# Mutating a minibinder against an AraC-like ligand binding domain

The target is an AraC-like ligand binding domain protein from Burkholderia oklahomensis.

Target sequence: MRAEYPREHVRYWRTPLLPDADFVTATYRDHAFAPHWHDAYTIPVIEAGAERYTCRGGAYVADTGSIPVINPGEIHTGSRAAEDGWRYRVSYVPVDFIHALADEIAGTPQPAPWFRLDVIHDADLAARLVVAHRLMEASGTTALRAAADRADHARLGADLAPAGGGASASRVAGGPPWGAIPPHGWLSG

Starting binder: MRRFIKRIYRYFDMLTSLFSDSDLLKFLYFVIAFKNNDDDDDDRFDRAVDRFMKRIKRRLRKRRR

Every structure described here, and every gain, loss or lack of change, is a computational estimate rather than a measurement.

## The binder's three helices

Step 1 makes Y9E/L28W/N37Q, and the variant scores about level with the starting binder. Neither can be placed on the target with confidence, so the tie says little about these positions in helices 1 and 2. The starting sequence remains the current lead.

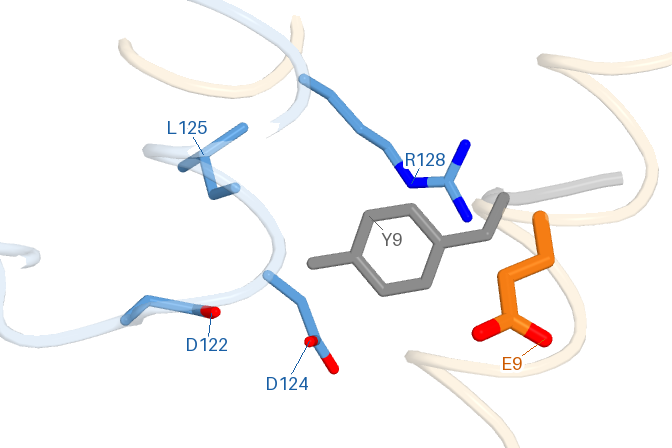
Y9E near target D122, D124, L125 and R128, with the old side chain gray, the new one orange and the target's residues blue. These views use one predicted model apiece and draw its polar contacts as dashes; the discussion ignores those that don't recur across predictions.

Step 2, L25F/R44P, is far more likely to bind, by the model, and becomes the current lead. A defined interface appears: F25 in helix 2 sits among target L18, F23, L129, A132, H133 and M136, while P44 in helix 3 rests on target I105. The larger ring plausibly anchors the binder in this mostly hydrophobic pocket, though either mutation could contribute.

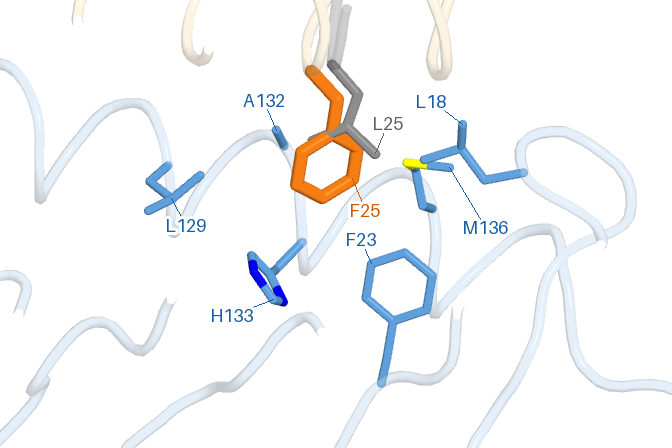
L25F among target L18, F23, L129, A132, H133 and M136.

With F12Y/F30Y, step 3 scores far below the current lead. Binder F12 had lain against target R128, V131 and A132, and binder F30 against target L101 and I105; the variant has no reliable placement. Each mutation adds only a hydroxyl, so at least one site may lack the room or a polar partner for it.

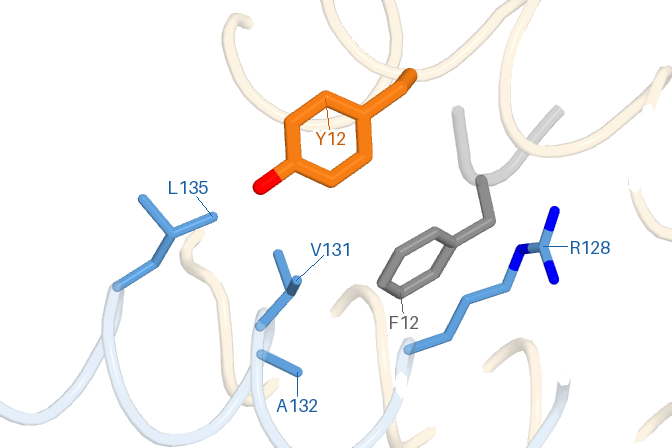
F12Y, overlaid on the current lead's pose, beside target R128, V131, A132 and L135.

## Helix 2 and its flanking contacts

Step 4 introduces Y29L/A48L/K54A and is predicted to bind much more weakly. Binder Y29 had reached target I43, V93, F97, I98 and L101 and hydrogen-bonded to S91, whereas leucine keeps only V93. In helix 3, A48 had met target E104 and I105, and the bulkier leucine meets I105 and A106. Position 54 makes no lasting contact either way. Lost packing at 29 and crowding at 48 are both possible causes.

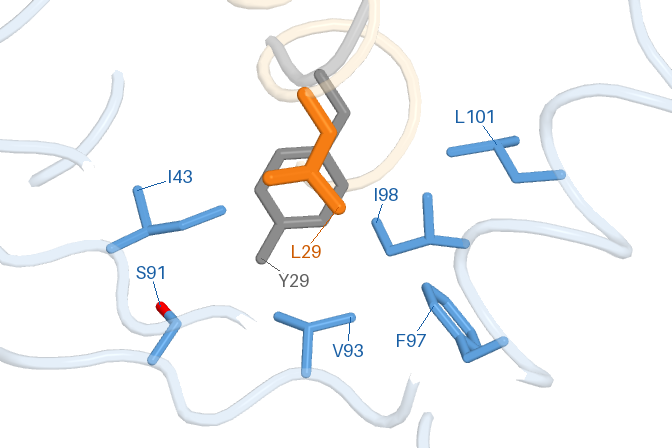
Y29L with target I43, S91, V93, F97, I98 and L101.

S22W/F45Y, in step 5, is far inferior by the score. Binder S22 had only grazed target L17, and binder F45 had leaned on target I105. The model can no longer settle on a pose. Tryptophan may be too large for a site that held serine, but this pair cannot separate that from the added hydroxyl at 45.

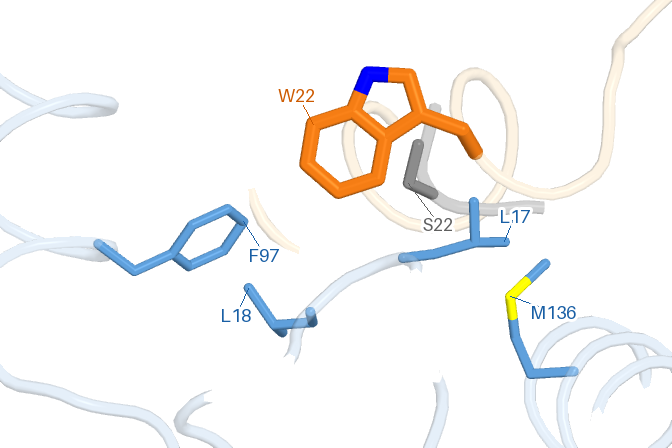
S22W near target L17, L18, F97 and M136.

Step 6 tries F12W/N36V/F45M, which is much less likely to bind, by the model. Binder N36 had hydrogen-bonded to the backbone of target W114 and R116 while touching F115 and L117, and a valine side chain cannot make such bonds. The other mutations enlarge the ring facing target V131 and remove a ring from target I105. With the pose now uncertain, any of the three could be responsible.

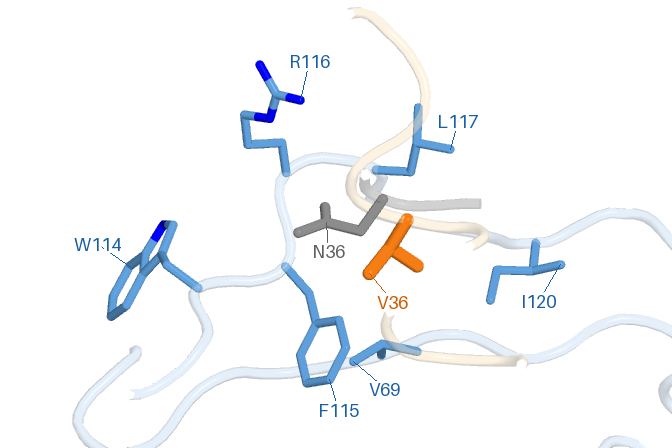
N36V beside target W114, F115, R116, L117 and I120.

In step 7, Y29L/K35E/R55E scores far below the current lead. Binder K35 had formed a salt bridge with target D122, and binder R55 another with target E104. Glutamates would turn both attractions into repulsions, a likely reason why no dependable complex emerges, although the tyrosine at 29 is lost as well.

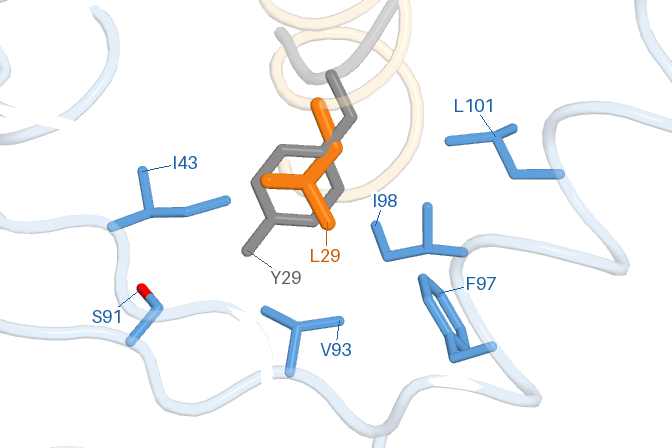
Y29L amid target I43, S91, V93, F97, I98 and L101.

For step 8, F12E/K26L, the prediction is much weaker binding. The binder trades the ring lying on target R128, V131 and A132 for a charge, loses the lysine that lay against target F97, and has no clear pose. Glutamate might seem a natural partner for target R128, but it probably cannot replace the ring's nonpolar packing.

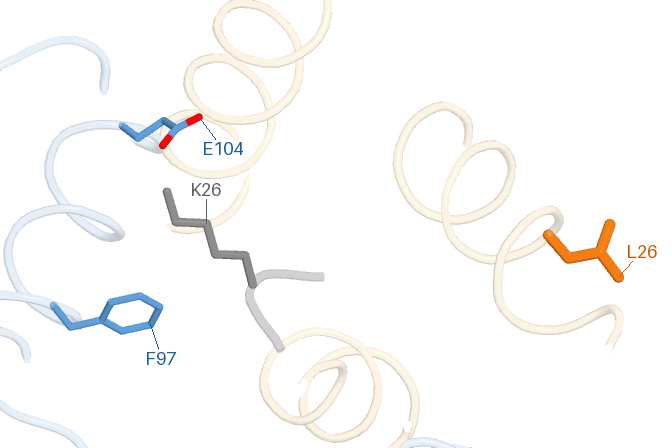
K26L, overlaid on the current lead's pose, near target F97 and E104.

Step 9 combines R3K/Y29L/F45Y and is superior by the score, so all three mutations enter the current lead. Position 3 has no stable target contact, Y45 stays on target I105, and L29 retains only target F97. Binder F25 picks up target S91 and V93, former partners of the tyrosine, while leaving F23, A132 and H133. Binder K26 gains a salt bridge to target E104.

These exchanges do not clearly explain the gain. They do show that Y29L and F45Y are tolerated in this combination, which shifts suspicion toward their companions in steps 4, 5 and 7.

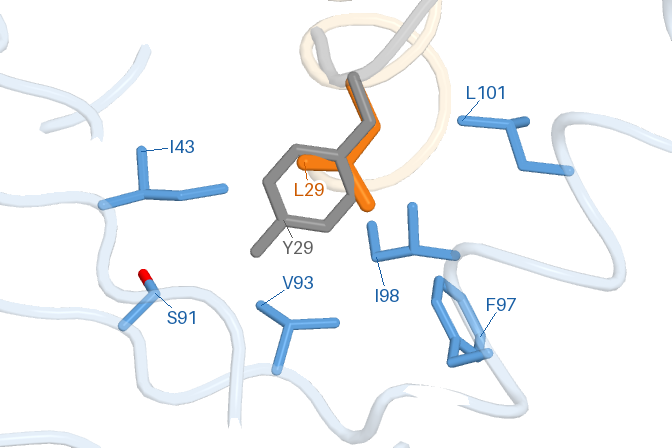
Y29L shown against target I43, S91, V93, F97, I98 and L101.

## Hydrophobic packing and salt bridges

Step 10, L28P/R55E, is far inferior to the new lead by the score. Binder L28 had nestled against target L125, R128 and L129, and binder R55 had paired with target E104. Proline lacks the backbone hydrogen needed in the middle of a helix, so distortion of helix 2, the charge reversal or both could explain why the pose becomes unreliable.

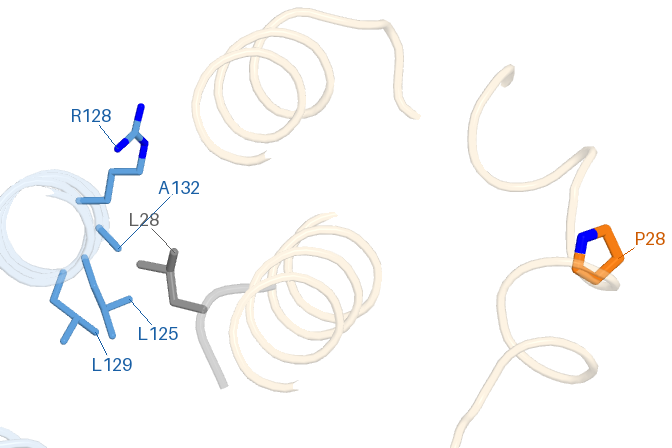
L28P, overlaid on the current lead's pose, with target L125, R128, L129 and A132.

A33F/A48R makes the step 11 variant much less likely to bind, by the model. Binder A33 had just brushed target L101, I105 and F115, while binder A48 sat against target E104 and I105. Both replacements are far larger, and the absence of a trustworthy pose suggests that at least one does not fit.

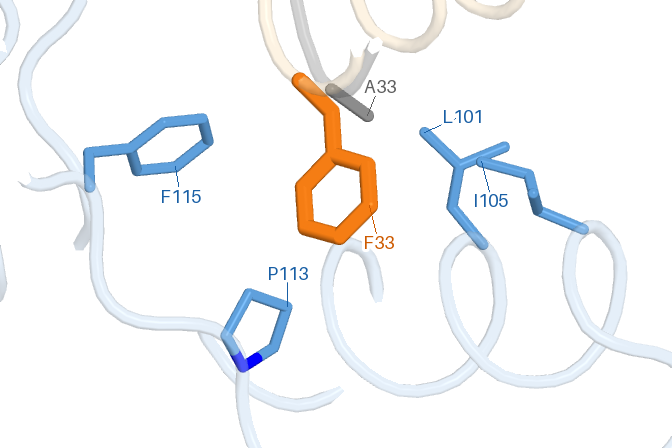
A33F facing target L101, I105, P113 and F115.

Step 12 makes F12Y/K35E/R55V and scores far below the current lead. It removes the positive partners of target D122 and E104, adds a hydroxyl to the ring by target V131, and leaves the placement in doubt. Valine would not repel E104, so avoiding a negative charge at 55 is not enough to rescue this combination.

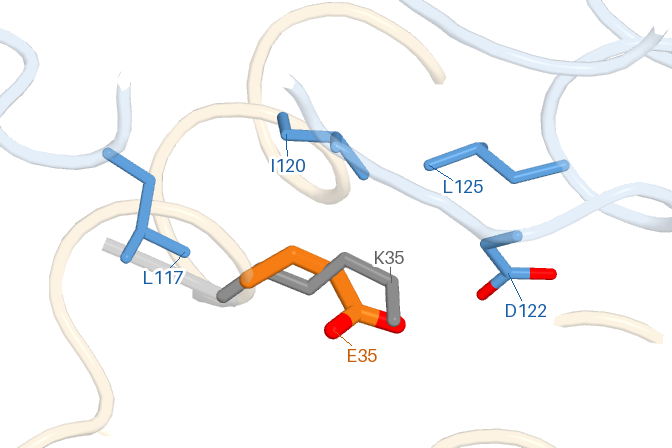
K35E near target L117, I120, D122 and L125.

## The start of helix 2 and the face of helix 3

With D21P/F30L, step 13 is predicted to bind more tightly and becomes the current lead. Binder D21 had touched target L135 and M136 and hydrogen-bonded to S139. Proline gives up that bond but adds target L17, and it generally suits a helix's first turn.

L30 keeps the phenylalanine's contacts with target L101 and I105, and binder F52 now reaches target L101 and E104, perhaps because the smaller leucine makes room. The salt bridge from binder K26 is lost. Neither mutation can be credited alone.

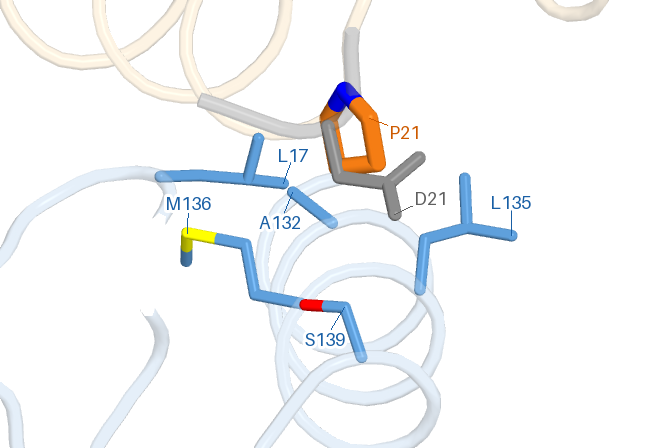
D21P with target L17, A132, L135, M136 and S139.

Step 14, S22Y/F52K, is far inferior by the score. Binder S22 had fitted against target L17 and L18, and binder F52 against target L101 and E104. As in step 5, a large aromatic at 22 accompanies an unresolved pose, which suggests limited space there. Putting a charge beside target L101 may also be costly.

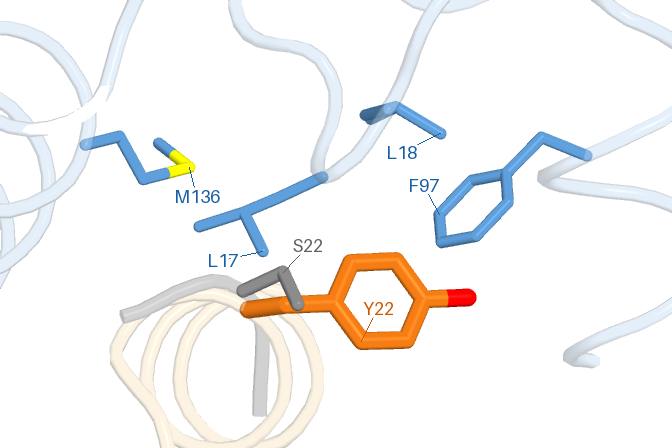
S22Y beside target L17, L18, F97 and M136.

In step 15, L28M/P44W scores below the current lead. Methionine keeps leucine's partners, target L125, R128 and L129, while tryptophan exchanges proline's contact with target I105 for A106, P176 and P177. Despite some gains elsewhere, binder L29 loses target F97 and binder L30 loses target L101. The new peripheral contacts may come at the expense of central packing.

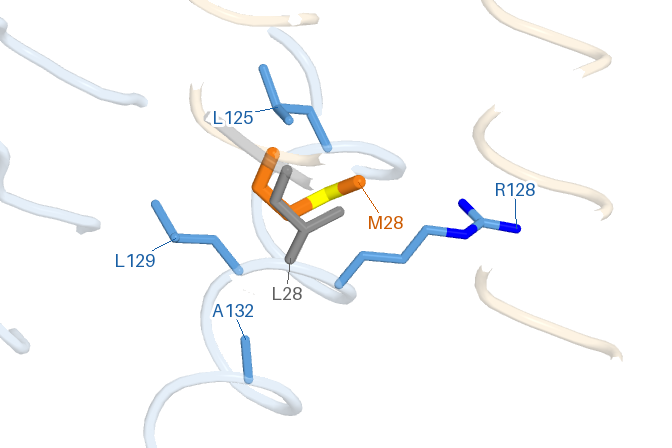
L28M against target L125, R128, L129 and A132.

## The surface around target I105

Step 16 introduces L30A/A48S and is predicted to bind much more weakly. Both positions still touch target I105, but 30 no longer reaches target L101 and 48 leaves target E104. Shortening one side chain and making the other polar probably leaves this largely nonpolar surface less well covered.

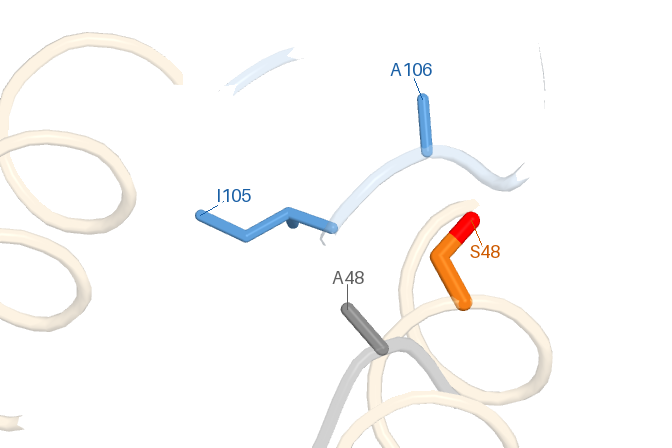
A48S near target I105 and A106, with the old binder overlaid on the new pose.

D38E/A48G, step 17, is far less likely to bind, by the model. Loop residue 38 only skims target R116 with either side chain. Glycine at 48, however, loses target E104 and hardly reaches I105, and binder P44 also loses I105. A48G is the likelier cause, since it removes a packing methyl group and tends to loosen a helix.

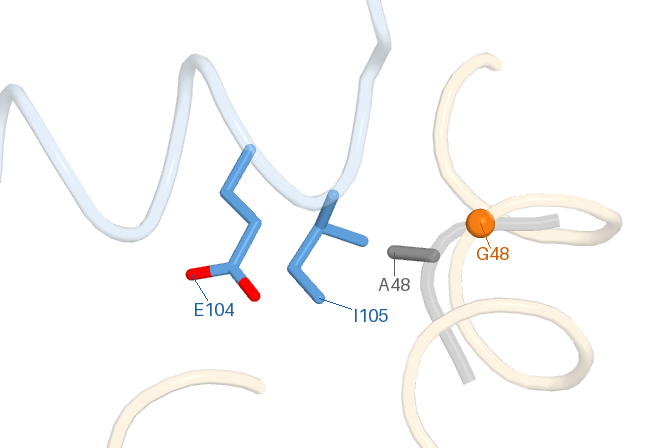
A48G next to target E104 and I105.

Step 18 makes L24A/A33I, which scores above the current lead and replaces it. Position 24 gives up only a glancing contact with target L135. Binder A33 had touched target W186, whereas isoleucine fits against target L101, I105 and F115, plausibly filling space that alanine left open. Elsewhere, binder T16 gains target L135 and binder F25 regains target F23 and A132, while binder D13 loses its salt bridge to target R128. Either mutation may drive these shifts.

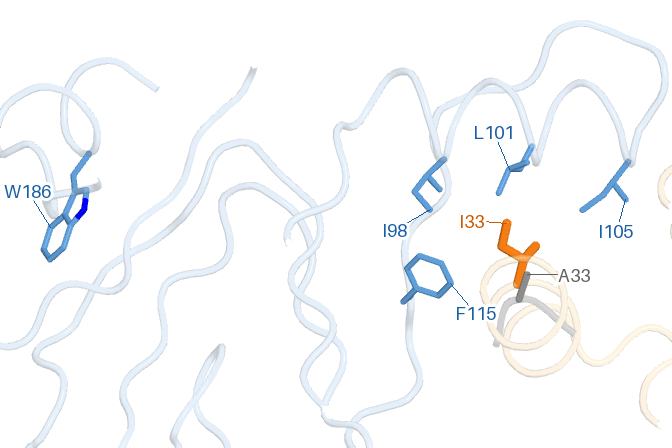
A33I among target I98, L101, I105, F115 and W186.

## The interface as a whole

The best design overall is that of step 18, carrying R3K/D21P/L24A/L25F/Y29L/F30L/A33I/R44P/F45Y. It scores far above the starting binder, and its interface is predicted with confidence.

Final binder: MRKFIKRIYRYFDMLTSLFSPSDAFKFLLLVIIFKNNDDDDDDPYDRAVDRFMKRIKRRLRKRRR

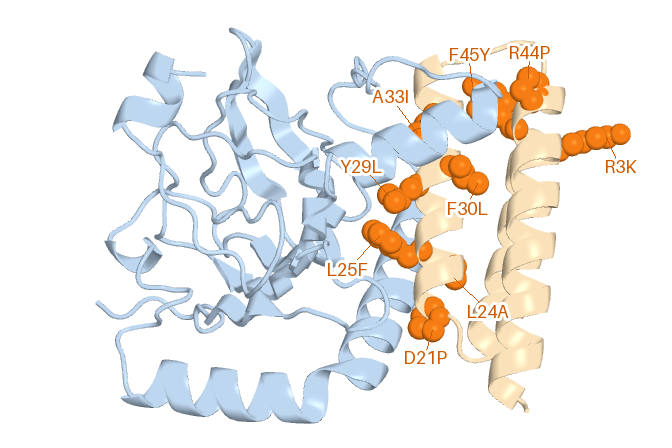
The final complex, with the target pale blue, the binder pale orange and the side chains that differ from the start as orange spheres.

The predictions favor a hydrophobic face on binder helix 2. Phenylalanine at 25 occupies the pocket lined by target L18, F23, V93, L129 and M136. Aliphatic side chains at 29, 30 and 33 cover the surface around target L101 and I105, and those at 28, 31 and 32 extend the packing to target L125 and I120. Proline at 21 and a small residue at 22 suit the patch by target L17.

On the flanks, the model prefers phenylalanine at 12 against target R128, V131 and A132, and a helix 3 that presents P44, an aromatic at 45, A48 and F52. Its favored polar contacts are asparagine at 36 on the backbone of target W114 and R116, a positive charge at 35 for target D122, and positive charges at 51 and 55 for target E104.

The predictions disfavor acids at 35 or 55, large aromatics at 22, proline in the middle of helix 2, alanine at 30, and every replacement tried for F12 or A48. Because each step changes several residues at once, these preferences for single positions remain inferences.